# A helical minibinder against an MTH938/NDUFAF3 family protein

The surface this binder covers is a patch of strand and helix, bordered by loops and dotted with charged side chains. It belongs to an MTH938/NDUFAF3 family protein from Fangia hongkongensis, possibly a single domain of it. The 81-residue binder meets it mainly with helices 2 and 3.

Target sequence: MNLELEQPDSNIYIKHFENGKIAFPQHESSKNVIFDREKIIVPDWSVSKITCLNEENIKALIHPKYEIVLLGTGNSLIIPPKEILHAFAKIGKSLDFMNSNAACRTFNLLAHDEREVIAAIIV

Starting binder: MKLSKEKKEELKELIKEYREASREVLEAITGGEPIDIESVARAKELANEIAALKGSLEVWLAVRRFFSTIMELIDEQEEKQ

Predicted starting complex, target first:
Amino acid sequence: MNLELEQPDSNIYIKHFENGKIAFPQHESSKNVIFDREKIIVPDWSVSKITCLNEENIKALIHPKYEIVLLGTGNSLIIPPKEILHAFAKIGKSLDFMNSNAACRTFNLLAHDEREVIAAIIV
Amino acid sequence: MKLSKEKKEELKELIKEYREASREVLEAITGGEPIDIESVARAKELANEIAALKGSLEVWLAVRRFFSTIMELIDEQEEKQ
């Protein structure tokens, strides 16, 4: 018995990011979101401003499975708090932050190459 | 690589902006001036956009590695103050 099932619509990728919305193959959202290649992990991320990042709201991002952590900071680049940058450095990772449109394009590039990427996007 | 006319124009604009932003960072480094984190983050963002638009994972990874080194330099200069 083959227990591996084909799931042709299981891959997460961004179809477009515009007009305050992020569009996935099966739905779109105007809420801030965390997702990886397989699923939307946090469909309504409680972080509205990058300056409010803290240890609790980044917990999903620091999971050991993720090689690359992307942060989309909205329509413009916003530098995360130094404490947050240091939190990632303590676990041997860097937080890759950029404007949200760039983060979406980068996610698609990395996910297409099957990298273990997680993205947190301010929409 | 498949680039539409619109993506080629976007790429040209991004490269122009990147040259300006990276020059500012390089002038700070070569002139012995403190490196500004906002200037570095801007240059990195532009390089990332260029790599993503070209669809080049290799370039994206190289950008990531290079700017990690720059960020370490910023951390070192702040510790010496």
């Amino acid at each position: 018995m083959n227990l591996e099932l084909e799931q042709p619509d299981s891959n997460i990728y961004i179809k477009h990011f515009e007009n305050g919305k992020i569009a996935f193959p099966q739905h779109e959202s105007s809420k801030n979101v965390i997702f990886d290649r397989e699923k939307i992990i946090v469909p309504d991320w409680s972080v509205s401003k990058i300056t409010c990042l803290n240890e609790e709201n980044i917990k999903a991002l620091i999971h050991p499975k993720y090689e690359i952590v992307l942060l989309g900071t909205g329509n413009s680049l916003i530098i995360p708090p130094k404490e947050i940058l240091h939190a990632f450095a303590k676990i041997g990772k860097s937080l890759d932050f950029m404007n949200s449109n760039a983060a979406c394009r980068t996610f698609n590039l990395l996910a297409h190459d099957e990298r273990e990427v997680i993205a947190a996007i301010i929409v | 690589m498949k680039l539409s006319k619109e993506k080629k124009e976007e790429l040209k604009e991004l490269i122009k902006e990147y040259r300006e932003a990276s020059r500012e960072v390089l002038e700070a480094i070569t002139g012995g001036e403190p490196i500004d984190i906002e200037s570095v983050a801007r240059a990195k963002e532009l390089a990332n956009e260029i790599a993503a638009l070209k669809g080049s994972l290799e370039v994206w990874l190289a950008v990531r590695r290079f700017f990690s080194t720059i960020m370490e330099l910023i951390d070192e200069q702040e510790e010496k103050q």

All structures and binding effects here come from computation, not measurement. Each design is made from, and compared with, the best one so far, called the baseline. Mutations are always in the binder.

## Helix 2 and the target's loops

Versus the baseline, the Ile37→Arg variant is probably the weaker binder. Arginine still rests on the target's Ile79, as isoleucine does, but binder Ala41 loses contact with target Phe97. A long, charged side chain is presumably a poorer partner for this nonpolar spot.

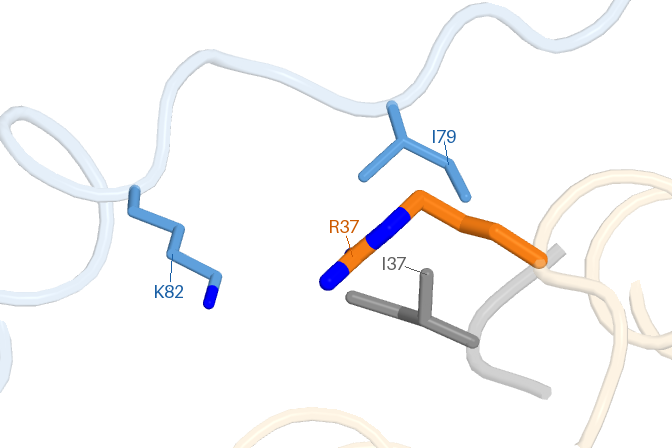
Ile37→Arg near target Ile79 and Lys82, with the old side chain in gray, the new one in orange and target residues in blue. Only one of the repeated predictions is pictured each time, with dashes for its possible hydrogen bonds; some don't hold up in repeat predictions, and the text doesn't count them.

Per the model, Glu38→Phe probably enhances recognition of the target. Glutamate reaches only Ile79 on the target, whereas the ring covers both Leu77 and Ile79, and binder Ala41 now meets Leu77 too. The likely gain is burial of these aliphatic side chains under a hydrophobic partner. Phe38 joins the baseline.

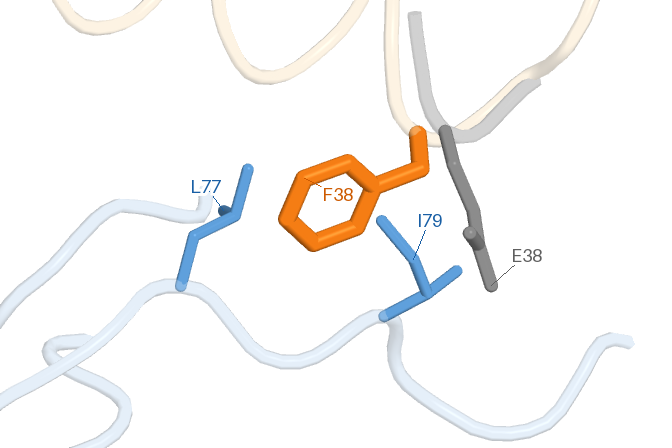
Glu38→Phe with target Leu77 and Ile79.

Under Glu45→Asp, predicted affinity goes down sharply. Aspartate keeps the hydrogen bonds to the side chain and backbone of target Asn99, but gives up glutamate's packing against Leu77 and Met98. Binder Phe38 and Ala41 also lose target Leu77 and Phe97, respectively. One methylene seems to matter, perhaps because the shorter residue must shift the helix to make the same bonds.

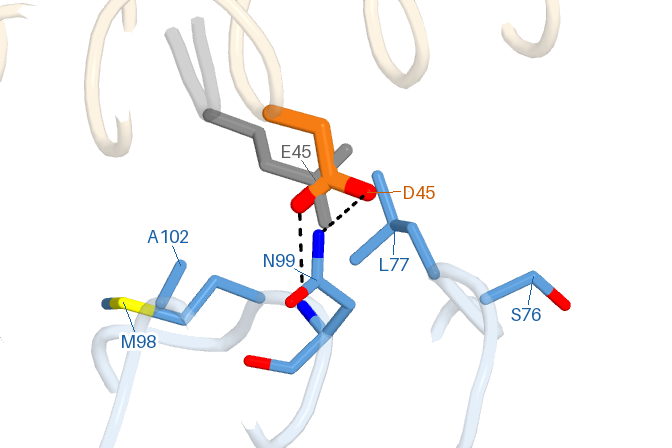
Glu45→Asp among target Leu77, Met98, Asn99 and Ala102.

## The start of helix 3 and the ends of helix 2

What Leu57→Trp produces, in the model, is weaker binding. At the start of helix 3, leucine lies against target Asp113, and tryptophan adds Leu110 and Arg115. But binder Trp60 comes off target Leu70, and binder Arg64 no longer packs against target Asp96. The bulky ring may win its own contacts by unseating its neighbors.

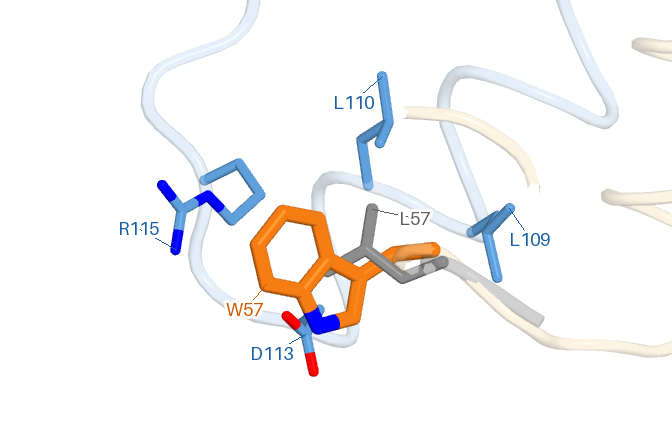
Leu57→Trp beside target Leu109, Leu110, Asp113 and Arg115.

The Phe38→Val variant is probably a weaker binder than the baseline. Valine holds on to target Ile79 but misses Leu77, which binder Ala41 loses as well. Hydrophobicity without the ring's reach appears insufficient.

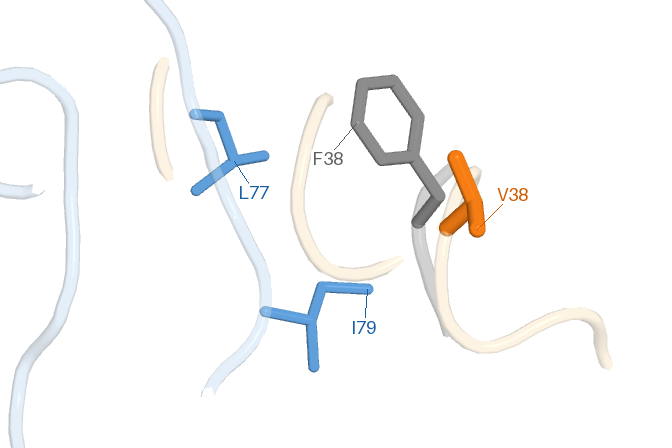
Phe38→Val with target Leu77 and Ile79.

Leu53→Met, on helix 2, is predicted to impair recognition. Both side chains only graze target Arg105, so the contacts do not explain the loss.

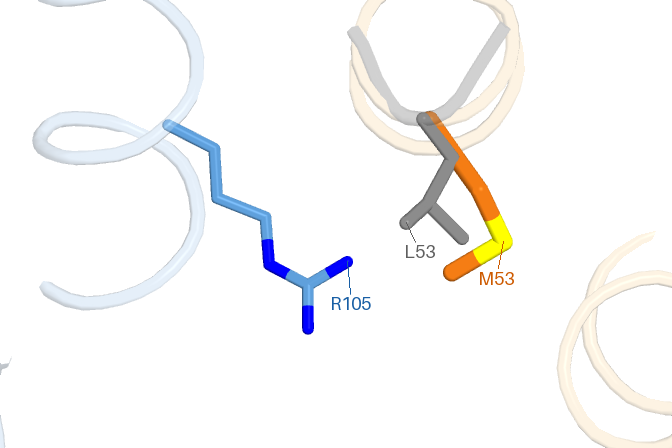
Leu53→Met near target Arg105.

Under Phe38→Ile/Asp75→Glu, computed affinity falls. Isoleucine loses target Leu77 and only brushes Ile79. On helix 3, Asp75's faint contact with target His86 gives way to a glutamate with no stable partner. This design cannot separate the two effects.

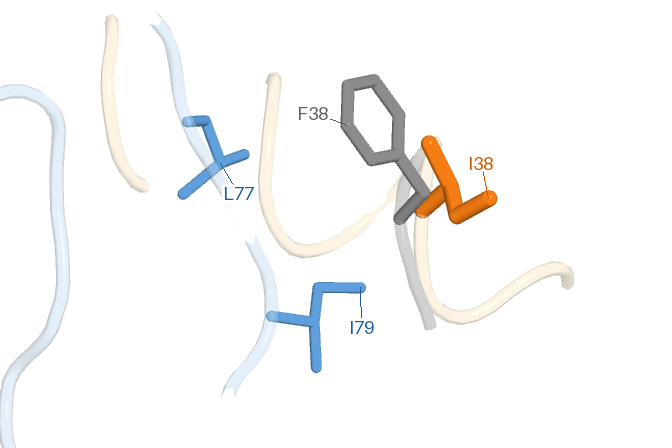
Phe38→Ile with target Leu77 and Ile79.

Phe38→Ile alone produces weaker predicted binding. Again Leu77 on the target is released and Ile79 hardly engaged, so this mutation is enough to cause a loss without Glu75. As with valine, a β-branched side chain seems unable to replace the broad ring.

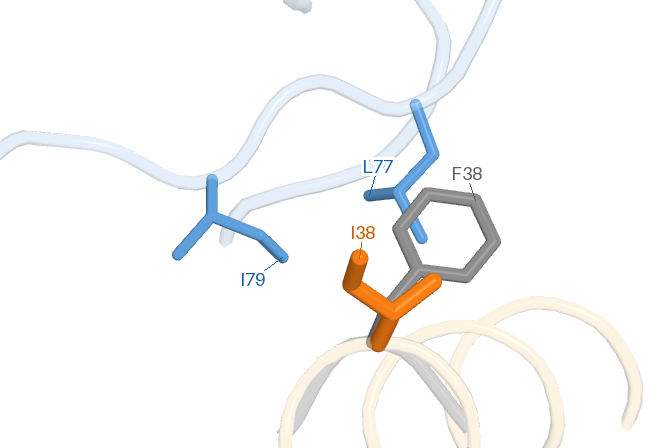
The single mutation Phe38→Ile beside target Leu77 and Ile79.

## The central patch and its charged rim

Versus the baseline, the Glu49→Tyr/Trp60→Leu variant is probably a far weaker binder. Glu49 hydrogen-bonds to target Asn99 and lies against Ala102; tyrosine trades both for packing on Arg105. Trp60 spans the target's strand residues Ile68, Leu70 and Asp96 and its helical residues Thr106, Leu109 and Leu110, while leucine reaches only the helical side. New contacts from binder Lys44 to target Asp96, and from binder Arg64 to target Ile68 and the Glu67 backbone, do not compensate. Either the lost hydrogen bond or the underfilled patch could be responsible, or both.

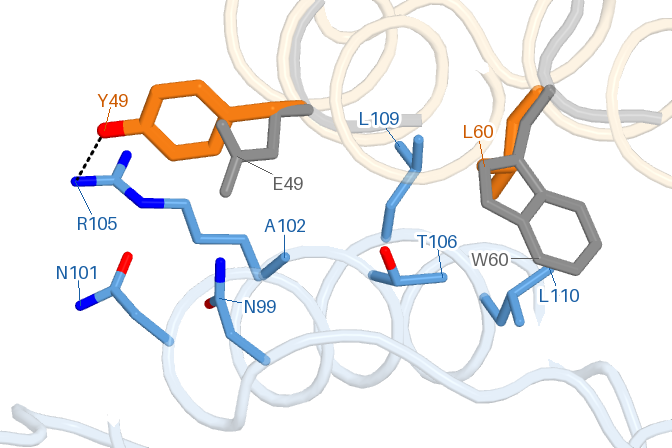
Glu49→Tyr/Trp60→Leu against target Asn99, Ala102, Arg105, Thr106, Leu109 and Leu110.

Per the model, Glu10→Val/Leu57→Ala probably impairs recognition. On helix 1, Glu10's salt bridge to target Arg105 is exchanged for valine contacts with the target's Met1 and Leu3. Alanine at 57 still meets target Asp113. The missing ion pair is a plausible cause, though the smaller side chain at 57 may contribute.

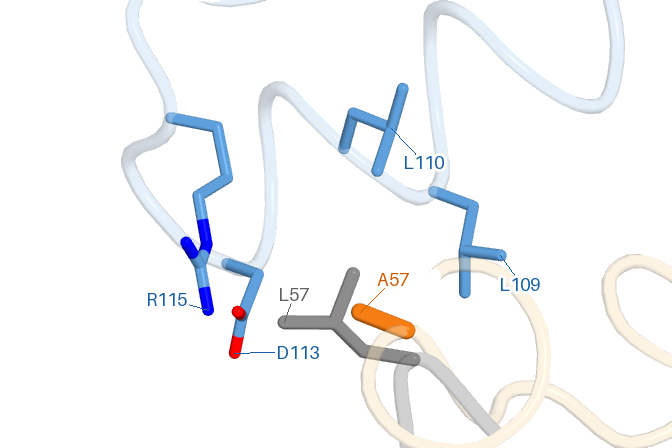
Leu57→Ala near target Leu109, Leu110, Asp113 and Arg115.

Under Glu78→Asp, predicted affinity holds steady. Either acid, placed late in helix 3, forms a salt bridge with target Lys82, whose flexibility probably absorbs the difference in length. The baseline keeps Glu78.

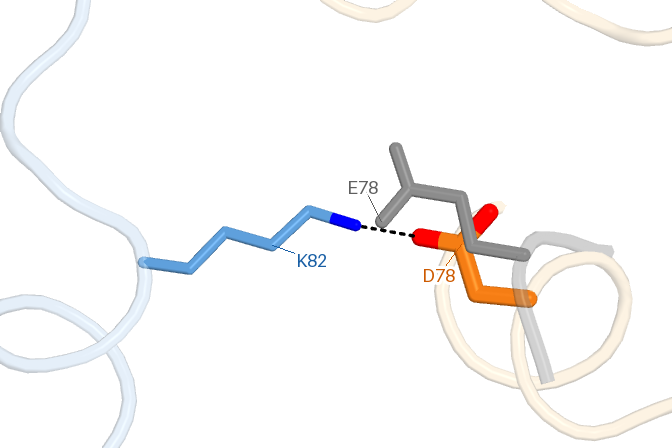
Glu78→Asp opposite target Lys82.

What Glu10→Lys produces is weaker modelled binding. The salt bridge to target Arg105 disappears, leaving a positive side chain on the fringe of another positive group, and binder Trp60 slips off target Leu70. Together with the valine design, this suggests that position 10 is best left acidic.

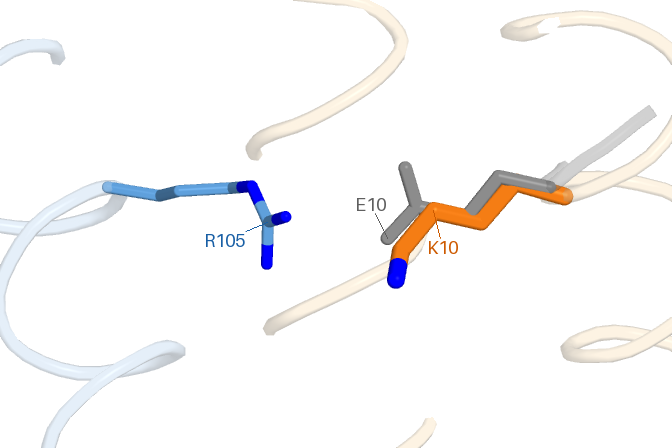
Glu10→Lys opposite target Arg105.

The Arg64→Asn variant is probably much the weaker binder beside the baseline. From helix 3, arginine both packs against target Asp96 and forms a salt bridge with it; short, neutral asparagine scarcely gets there. Binder Trp60 again loses target Leu70. Charge and reach vanish together, and both may matter.

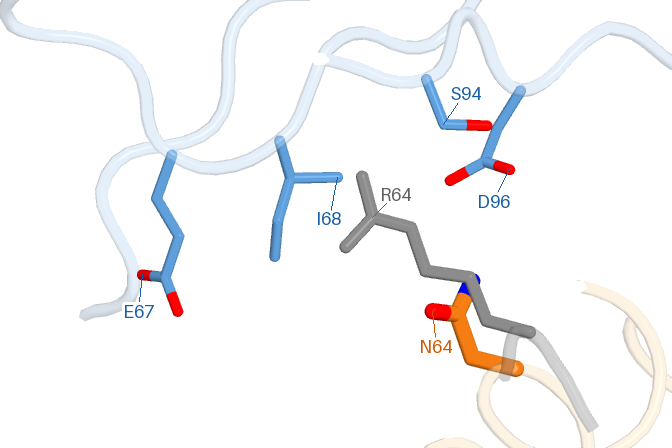
Arg64→Asn among target Glu67, Ile68, Ser94 and Asp96.

## The connecting loop and the hydrophobic faces

Ser56→Asp, in the loop before helix 3, is predicted to leave recognition intact. Either residue makes only marginal contact with target Leu109, which presumably explains the tolerance for a charge. Binder Leu57 picks up Leu109 without evident benefit, and the baseline keeps serine.

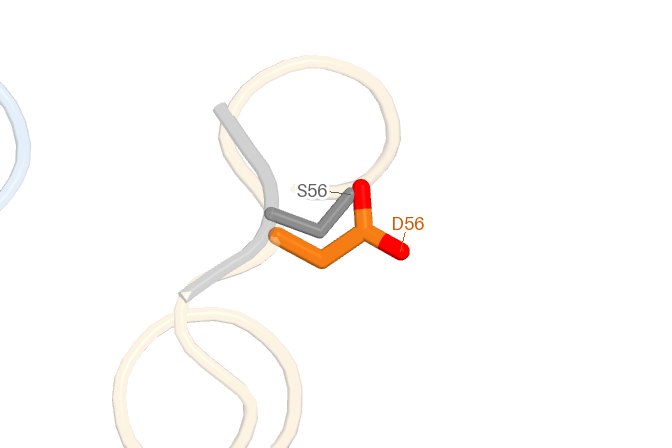
Ser56→Asp, with no target residue close enough to be drawn.

Under Phe38→Gln, computed affinity drops steeply. Glutamine abandons target Leu77 and hardly meets Ile79. It fares worse than valine or isoleucine, plausibly because it lacks both the ring's breadth and a nonpolar tip.

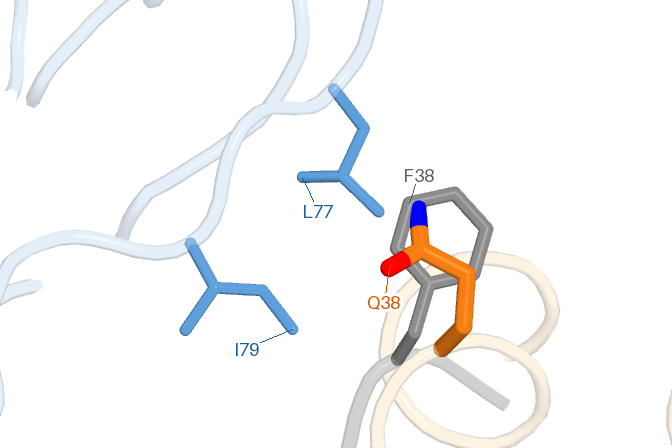
Phe38→Gln with target Leu77 and Ile79.

What Trp60→Tyr/Glu79→Arg produces, in the model, is tighter binding. Tyrosine keeps target Ile68, Thr106 and Leu110, lets go of Leu70 and Leu109, and hydrogen-bonds to Asp96, where tryptophan only packs. Binder Asn48 gains target Met98, and binder Arg64 bonds to the backbone of target Glu67. Binder position 79 has no lasting target contact before or after. An aromatic ring with a hydroxyl suits a greasy patch edged by an acid, but the pair is not separated, so neither mutation can take the credit. Both enter the baseline.

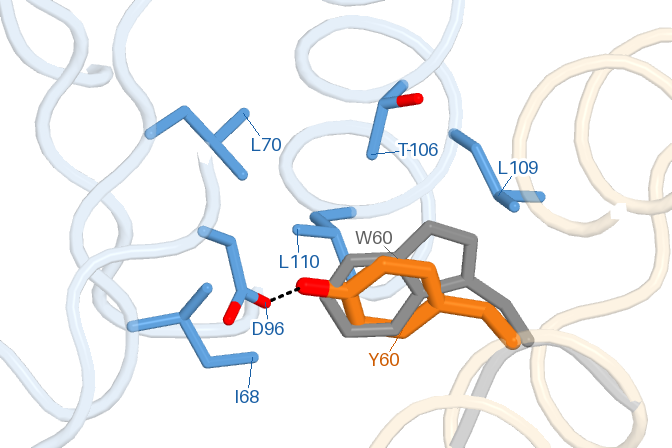
Trp60→Tyr among target Ile68, Leu70, Asp96, Thr106, Leu109 and Leu110.

Versus this baseline, the Leu57→Val variant is probably the stronger binder. Valine keeps leucine's contact with target Asp113 and adds Leu109, which position 60 no longer covers. A compact nonpolar residue may settle here without the disturbance seen with tryptophan, although it is tested only alongside Tyr60. Val57 is carried forward.

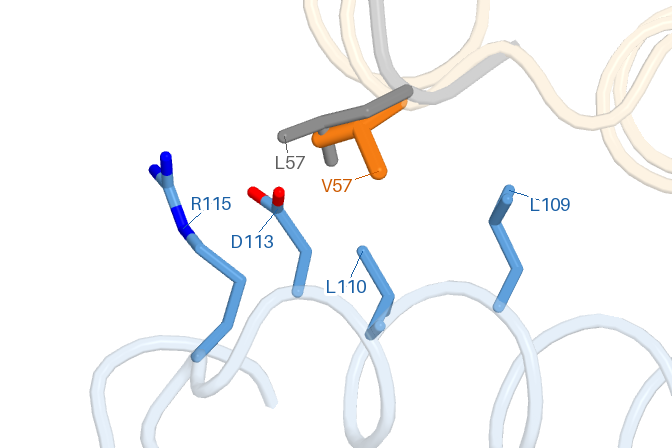
Leu57→Val beside target Leu109, Leu110, Asp113 and Arg115.

## The assembled interface

The best design carries Glu38→Phe/Leu57→Val/Trp60→Tyr/Glu79→Arg. It is predicted to bind far better than the starting design, and its interface is modelled with confidence.

Final binder: MKLSKEKKEELKELIKEYREASREVLEAITGGEPIDIFSVARAKELANEIAALKGSVEVYLAVRRFFSTIMELIDEQERKQ

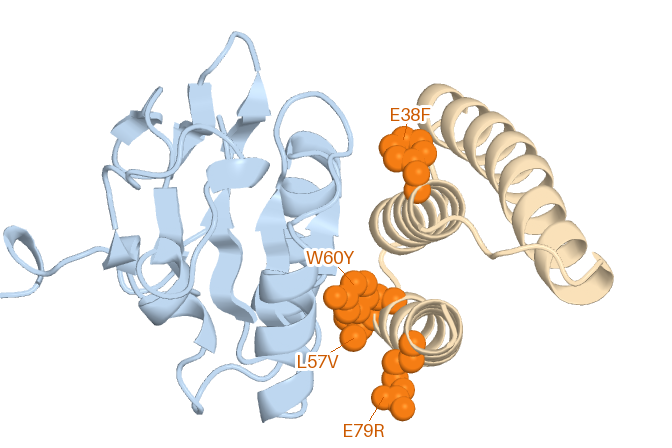
The final complex, with the target in pale blue, the binder in pale orange and the side chains that differ from the start as orange spheres.

## What this surface wants

Along helix 2, the predictions favor hydrophobic cover for the target's Leu77 and Ile79: isoleucine at binder position 37 and a broad ring, phenylalanine, at 38. Arginine at 37 is disfavored, as are β-branched or polar residues at 38. Position 45 wants glutamate's full length, to bond with target Asn99 while packing against Leu77 and Met98. Binder Glu49 also bonds to Asn99 and is sensibly kept, though it is never changed alone. Leucine is preferred to methionine at 53, for reasons the contacts leave open.

On helix 3, the predictions favor an aromatic residue at 60 over the target's Ile68, Thr106 and Leu110. Tyrosine, which also bonds to Asp96, does best, with the caveat that it comes paired with Arg79. Next to it, position 57 suits compact valine against target Leu109 and Asp113, and bulky tryptophan is best avoided.

Around these contacts, the predictions favor complementary charges: arginine at 64 for target Asp96, glutamate at 10 for target Arg105, and either acid at 78 for target Lys82. Removing the charge at 64 or reversing it at 10 is expected to cost affinity, whereas the loop at 56 accepts serine or aspartate.